The target is a bacterial carboxymuconolactone decarboxylase-like domain-containing protein.

Target sequence: MARLPVIDPSTAEGRVKEIFQGPLKGKEINIFKGMANSPAVLELYLGMAGALGKTDLTAAEREVIQLAIGEANNCDYCTAAHTMMGKGMGLTEEQCLAARCGSMPEDPKLDALVKFSMAIHEKRGHISDEDVETFCAAGYTHQHVAEVVATYALALFTNYFNHVNDTDIDFPAVPAV

Starting minibinder: QPMTPREKSALAQMNKVLQDIQEVLANGPDSDAGIEELRDLLEALKFWYLMYKEFVEQDRAAQEAERRARQ

Here is the predicted structure of the unmutated complex.
């Protein structure tokens, strides 16, 4: 049961109404109804997600990061949501499970991505020169390093928001890993 | 087998988005904002299709498991 009021888009006013009638039209899921308690927080999420959509990381790669970090932070909402969205971006069920487990040995490039993301998480950003070298040797660039950090930050934001809010899961169930 | 409540809910969301798409097309989306609105609605339709598809798959599997457990 959510801790924050679940904002009803059909009775919302002002900026929240504009958002649900614009960029979130047709996407009235529980995390957004919770964030809508602060229009600025909802706008922050949309701004970050929109900017990350313009990065060189593919949508599937961003979902791999989301799955790994969501599982590492034990966010059931996030792993359910990103499994569905990751499969919509071309990830297989097996790839989603592997990303959640923190390694993807069947795909060396995605394996390096998920391991670099986990290194950022586990080391609280204090990664080594070798961590960066290994990531780049798999075919990533310094631009991707910056993009992984930003995607990690979005994952953390939504993981902690859903923990604090105890957001009810409105996505299909996923297996435990 | 009748649809589950979550299948019905996802299907209702798809129909709502489809109505919004029809409205945009009827008005002729010839501005940059109108084209972006249409794209966003198409993404929303795909979103609810994926929700519906996964709910049906999970509910079908649960129904099959239940039937086998009773035999």
């Amino acid at each position: 049961m959510a801790r924050l009021p679940v904002i009803d888009p059909s009775t919302a006013e002002g900026r929240v109404k504009e958002i649900f009638q614009g960029p979130l039209k047709g996407k009235e899921i529980n995390i957004f109804k919770g964030m809508a308690n602060s229009p600025a927080v909802l706008e922050l999420y949309l701004g970050m997600a929109g900017a990350l959509g313009k990065t060189d990381l593919t949508a599937a790669e961003r979902e791999v990061i989301q799955l790994a970090i969501g599982e590492a932070n034990n966010c059931d909402y996030c792993t359910a949501a990103h499994t569905m969205m990751g499969k919509g971006m071309g990830l297989t069920e097996e790839q989603c499970l592997a990303a959640r487990c923190g390694s993807m040995p069947e795909d060396p490039k995605l394996d390096a991505l998920v391991k670099f993301s986990m290194a950022i998480h586990e080391k609280r950003g204090h990664i080594s020169d070798e961590d960066v070298e290994t990531f780049c040797a798999a075919g990533y660039t310094h631009q991707h390093v910056a993009e992984v950090v930003a995607t990690y930050a979005l994952a953390l934001f939504t993981n902690y928001f859903n923990h604090v809010n105890d957001t009810d899961i409105d996505f299909p169930a996923v297996p435990a890993v | 087998q009748p649809m589950t409540p979550r299948e019905k809910s996802a299907l209702a969301q798809m129909n709502k988005v489809l109505q919004d798409i029809q409205e945009v097309l009827a008005n002729g989306p010839d501005s940059d904002a109108g084209i972006e609105e249409l794209r966003d609605l198409l993404e929303a339709l795909k979103f609810w299709y994926l929700m519906y598809k996964e709910f049906v798959e999970q509910d079908r599997a649960a129904q099959e498991a239940e039937r086998r457990a009773r035999q």

Every structure and binding outcome described here is computed, not measured.

Carrying Met51Asn and Glu54Asp, the binder in trial 1 is predicted to bind worse than the starting design, which remains the parent (the best design so far). In the binder's second helix, Met51 rests against target Met84 and Phe171, whereas Asn51 only grazes them. Asp54 still meets target Pro172 but loses the salt bridge that Glu54 makes to target Lys87. A small polar residue probably suits the hydrophobic patch poorly, though either swap could be responsible.

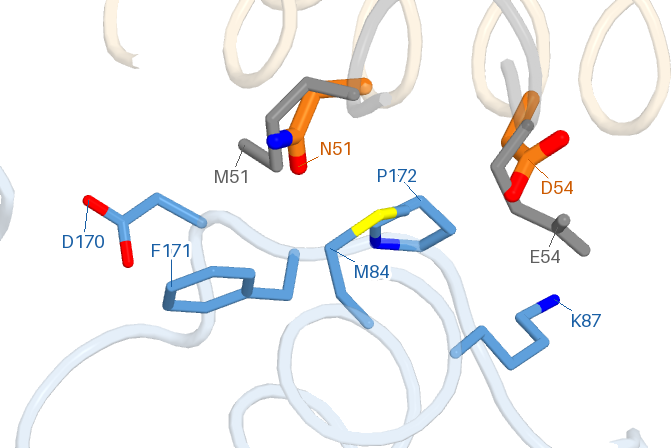
Met51Asn and Glu54Asp beside target Met84, Lys87, Phe171 and Pro172, with old side chains in gray, new ones in orange and target residues in blue. Dashes in these pictures mark polar contacts in a single prediction; the text goes by what most predictions agree on, which may be fewer bonds.

In trial 2, Val17His and Trp48Asn are expected to leave the complex about as stable as before. His17, in the first helix, stays at the edge of the interface, as valine does. Asn48 preserves tryptophan's hydrogen bond to the backbone of target Gly26, suggesting that a smaller donor can serve here. The parent stays.

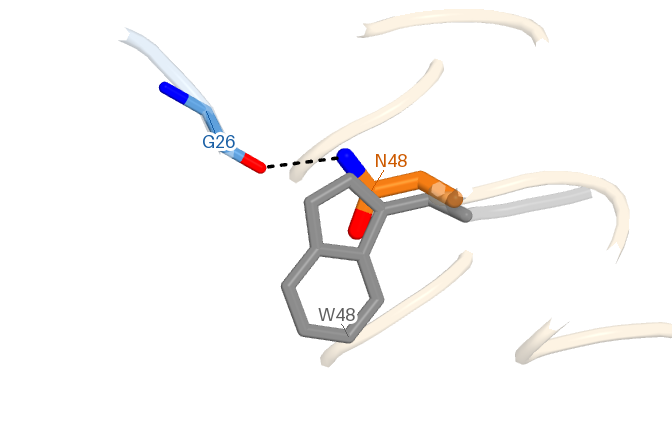
Trp48Asn beside target Gly26.

Note on trial 3, Arg39Ala with Phe47Met: predicted binding goes up, and both swaps enter the parent. Binder position 39 has no lasting target contact in either form. Phe47 lies against target Ile29, Met84 and Phe171, while Met47 only brushes target Gly26, Ile29 and Phe171. Binder Val17 settles onto target Gly26, but binder Leu50 leaves target Met84 and binder Glu54 loses its salt bridge. These contacts do not explain the gain.

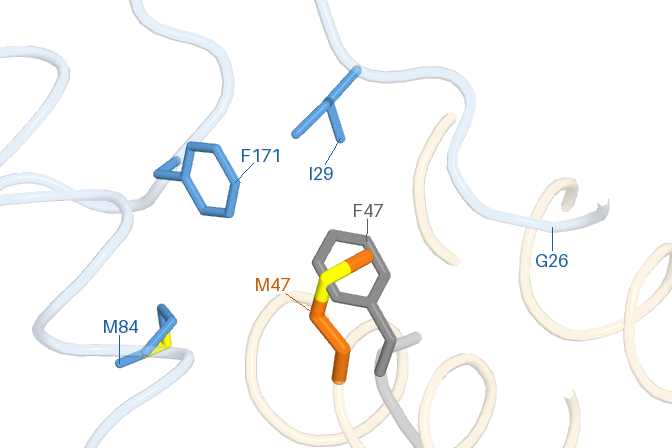
Phe47Met among target Gly26, Ile29, Met84 and Phe171.

The takeaway for Val17Gln and Phe55Trp in trial 4 is that modelled binding holds steady, so neither is kept. Trp55 covers target Phe171 and Pro172 just as phenylalanine does, and the larger ring appears to add little. Gln17 sits more loosely than valine against target Gly26.

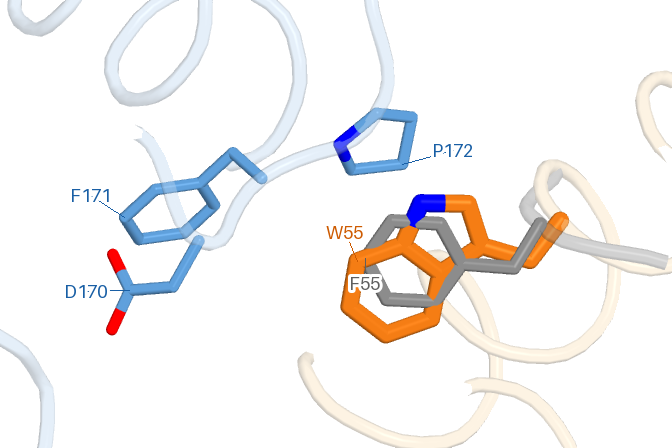
Phe55Trp beside target Asp170, Phe171 and Pro172.

Given Trp48Asn and Gln58Trp in trial 5, predicted binding drops sharply, and the parent stands. In the parent, Trp48 hydrogen-bonds to the backbone of target Gly26 and leans on target Ile29, while binder Gln58 bonds to the backbone of target Ala173. The variant cannot be placed reliably, so its contacts are unknown. Since Asn48 is tolerated in trial 2, suspicion falls on the bulky Trp58, although that earlier trial has a different parent.

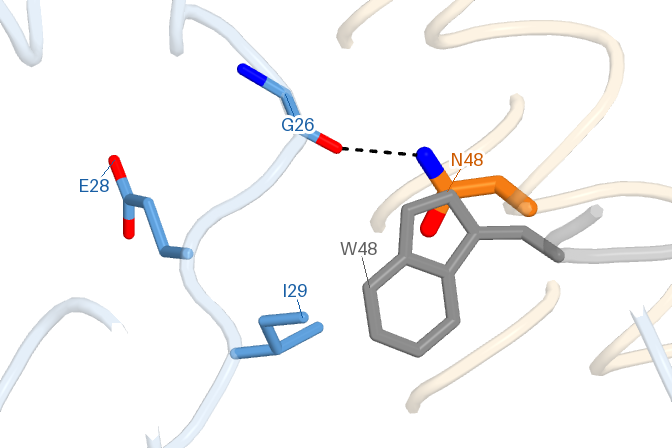
Trp48Asn with target Gly26, Glu28 and Ile29.

Carrying Lys16Asn, Asp20Glu and Gln58Glu, the trial 6 binder is predicted to bind far worse than the parent and is dropped. The original residues provide, respectively, a salt bridge to target Glu28, packing against target Lys25 and the hydrogen bond to target Ala173. No trustworthy arrangement emerges for the new complex. Glutamate lacks glutamine's amide donor, which could matter at binder position 58, but that swap is not tested alone.

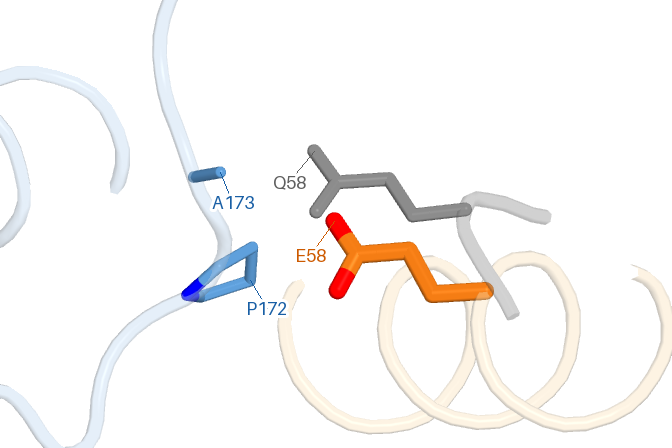
Gln58Glu with target Pro172 and Ala173.

In trial 7, Arg6Pro, Val17Glu and Phe55Asp are expected to weaken the complex greatly, and none is retained. Again the binder's position is uncertain. Asp55 puts a charge where a ring covers target Phe171 and Pro172, and Glu17 puts another where valine meets target Gly26. Arg6 has no stable target contact, but proline could disturb the first helix. Any of these might contribute.

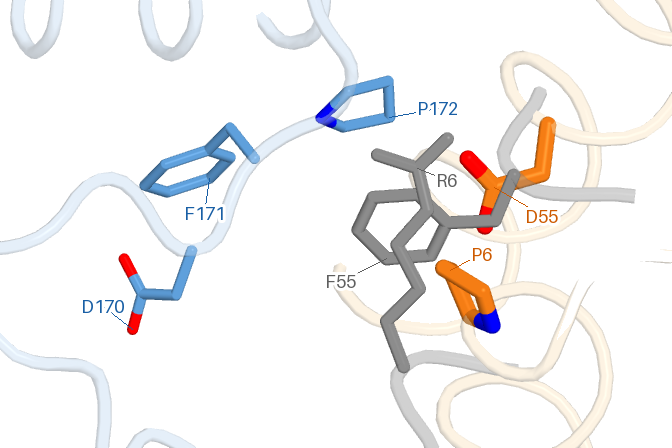
Phe55Asp and Arg6Pro, shown with target Asp170, Phe171 and Pro172.

Note on trial 8, which combines Asp20Tyr, Met47Phe and Phe55Tyr: computed binding stays put, as does the parent. Tyr20 lies against target Lys25, like aspartate. Phe47 recovers its packing with target Ile29, Met84 and Phe171, and binder Glu54 pairs with target Lys87 again. Tyr55 keeps the ring contacts and adds a hydrogen bond to the backbone of target Asp170. A fuller set of contacts need not mean better predicted binding.

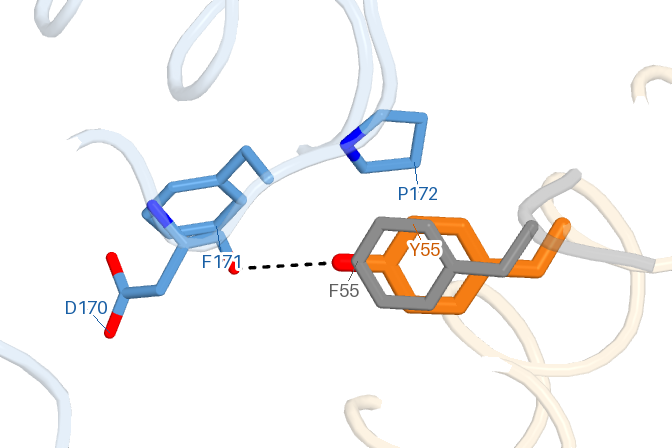
Phe55Tyr beside target Asp170, Phe171 and Pro172.

For Asp20Glu and Phe55Tyr in trial 9, the takeaway is that predicted binding holds steady. The longer Glu20 adds a salt bridge to its packing against target Lys25, and Tyr55 again bonds to the backbone of target Asp170. Competition from water may limit what these polar contacts are worth. Neither swap is kept here, but the result makes Asp20Glu a less likely cause of the loss in trial 6.

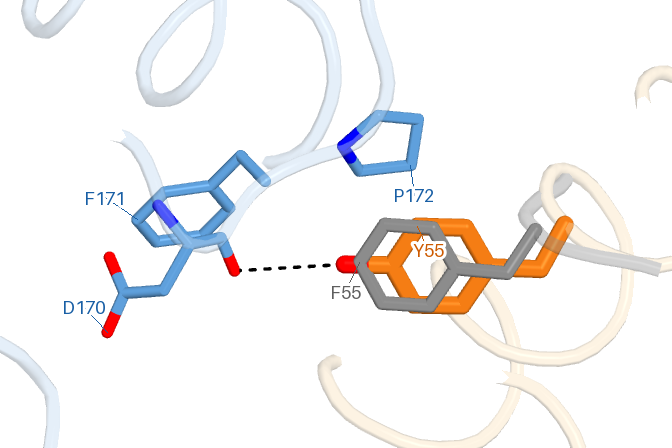
Phe55Tyr with target Asp170, Phe171 and Pro172.

Given Asp20Tyr, Met47Val and Phe55Leu in trial 10, modelled binding stays level, leaving the parent in place. Tyr20 extends from target Lys25 to Gly26, while Val47 trades methionine's faint contacts for a light touch on target Met84. Leu55 gives up target Phe171 but holds Pro172, which suggests that a hydrophobic side chain can serve here without being aromatic.

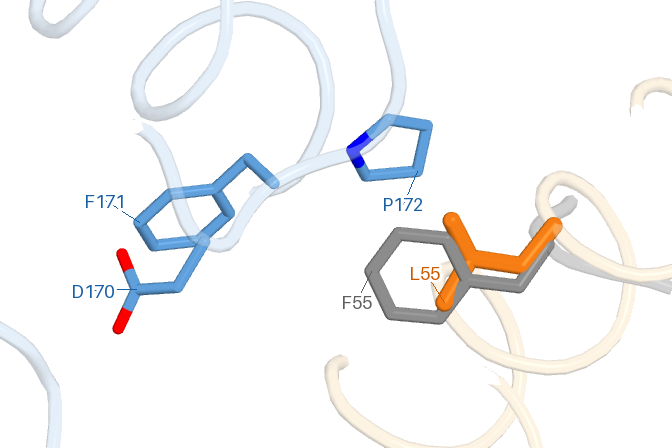
Phe55Leu beside target Asp170, Phe171 and Pro172.

Carrying Met51Phe, Phe55Tyr and Glu64Ala, the trial 11 binder is predicted to bind better than the parent and replaces it. Phe51 meets the same target residues as the parent's methionine: Met84, Phe171 and Pro172. Tyr55 rests on Pro172 but no longer on Phe171, and binder position 64 has no steady contact before or after. Elsewhere, binder Met47 settles against target Lys27 and Ile29, and binder Leu50 returns to target Met84. Binder Lys16 and Glu37 lose their salt bridges, and binder Val17 its packing. Because Tyr55 accompanies no gain in trials 8 and 9, a better fit of Phe51 to the hydrophobic patch is plausible, though no variant isolates it.

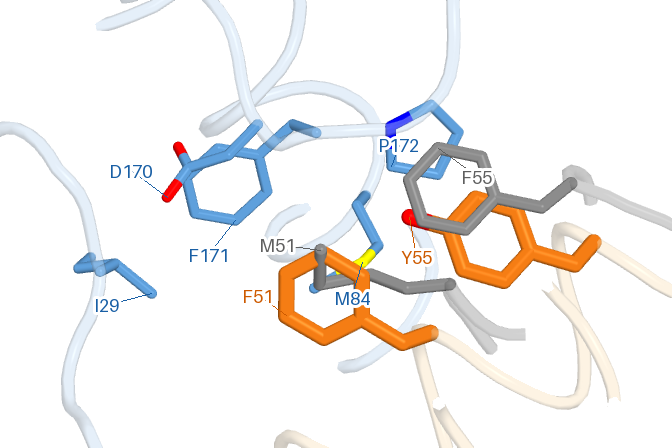
Met51Phe and Phe55Tyr among target Ile29, Met84, Asp170, Phe171 and Pro172.

In trial 12, Leu18Ile and Lys46His are expected to leave the strength of the complex essentially unchanged, and neither is carried forward. Binder position 18 makes no lasting target contact either way, and His46 skims target Gly88 and Met89 much as lysine does. Binder Leu50 also picks up target Met85, without evident benefit.

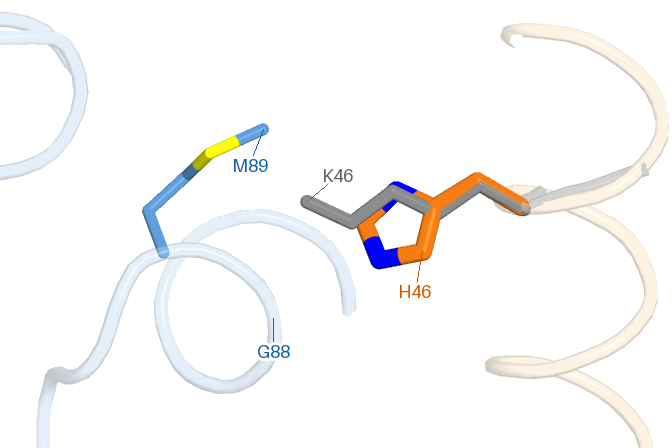
Lys46His beside target Gly88 and Met89.

Note on trial 13, Glu36Gln with Glu43Asp: predicted binding goes up, making this the new parent. Neither residue at binder position 36 steadily engages the target. The shorter Asp43 loses glutamate's salt bridge to target Lys27 and hardly reaches that residue. The contacts offer no explanation for the improvement.

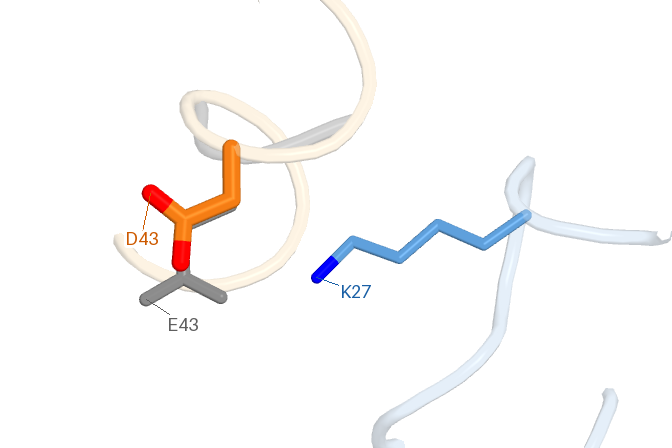
Glu43Asp beside target Lys27.

The takeaway for Trp48Tyr and Glu54Val in trial 14 is that computed binding deteriorates severely, so both are discarded. Tyr48 keeps the backbone hydrogen bond to target Gly26 and also rests against it. Val54 retains target Pro172 but cannot form the salt bridge to target Lys87 that Glu54 makes in this parent, despite nearby target Glu93. Replacing Glu54 also accompanies the loss in trial 1, so glutamate may matter here. The bridge is unlikely to be the whole reason, since trial 3 improves without it.

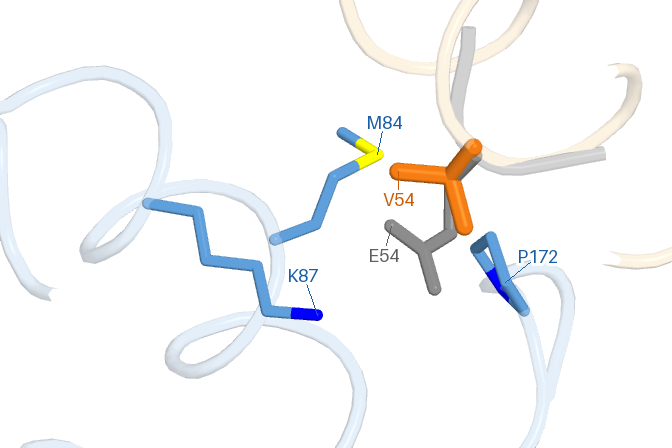
Glu54Val with target Met84, Lys87 and Pro172.

Given Met3Ile, Asp40Asn and Tyr55Phe in trial 15, predicted binding drops steeply, and the parent is retained. Binder position 3, in a loop, has no stable target contact in either form. Asp40 sits against target Pro23, whereas Asn40 only grazes target Lys27. Phe55 keeps tyrosine's contact with target Pro172. Elsewhere, binder Asp20 loses its salt bridge to target Lys25, and binder Lys46 and Leu50 lose their hold on target Gly88, while the earlier contacts of binder Lys16, Val17 and Glu37 return. This suggests a shift in how the binder sits, which cannot be assigned to one swap.

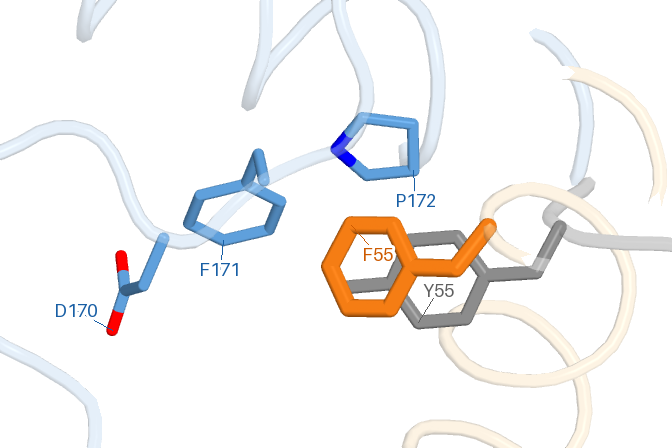
Tyr55Phe beside target Asp170, Phe171 and Pro172.

The best design overall comes from trial 13 and carries Glu36Gln, Arg39Ala, Glu43Asp, Phe47Met, Met51Phe, Phe55Tyr and Glu64Ala. It is predicted to bind far better than the start, with a confidently modelled interface.

Final sequence: QPMTPREKSALAQMNKVLQDIQEVLANGPDSDAGIQELADLLDALKMWYLFYKEYVEQDRAAQAAERRARQ

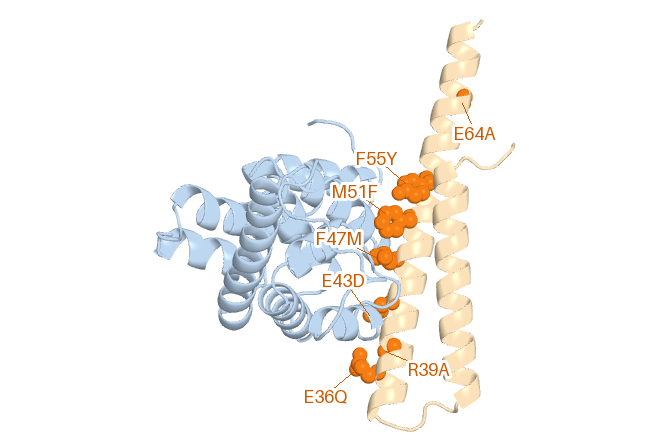
The whole final complex, with the target in pale blue, the binder in pale orange and side chains that differ from the start as orange spheres.

Against this target, the predictions favor a helix that lays hydrophobic side chains across target Ile29, Met84, Phe171 and Pro172. Binder Met47, Leu50, Phe51 and Tyr55 do this in the best design. Position 51 appears to want a large nonpolar residue, while 47 and 55 tolerate several hydrophobic shapes.

Around that patch, the predictions favor a hydrogen-bond donor at binder position 48 for the backbone of target Gly26, glutamine at 58 for the backbone of target Ala173, and glutamate at 54 near target Lys87. Binder Asp20, Asp40, Leu41 and Ala44 line the target loop from Pro23 to Lys27, and binder Lys46 bonds to the backbone of target Gly88.

Changes to avoid in the binder, all inferred from combined swaps, are a small polar residue at 51, an acid at 55, proline within a helix, and replacement of Asp40, Glu54 or Gln58. Extra salt bridges or hydrogen bonds do not reliably improve predicted binding.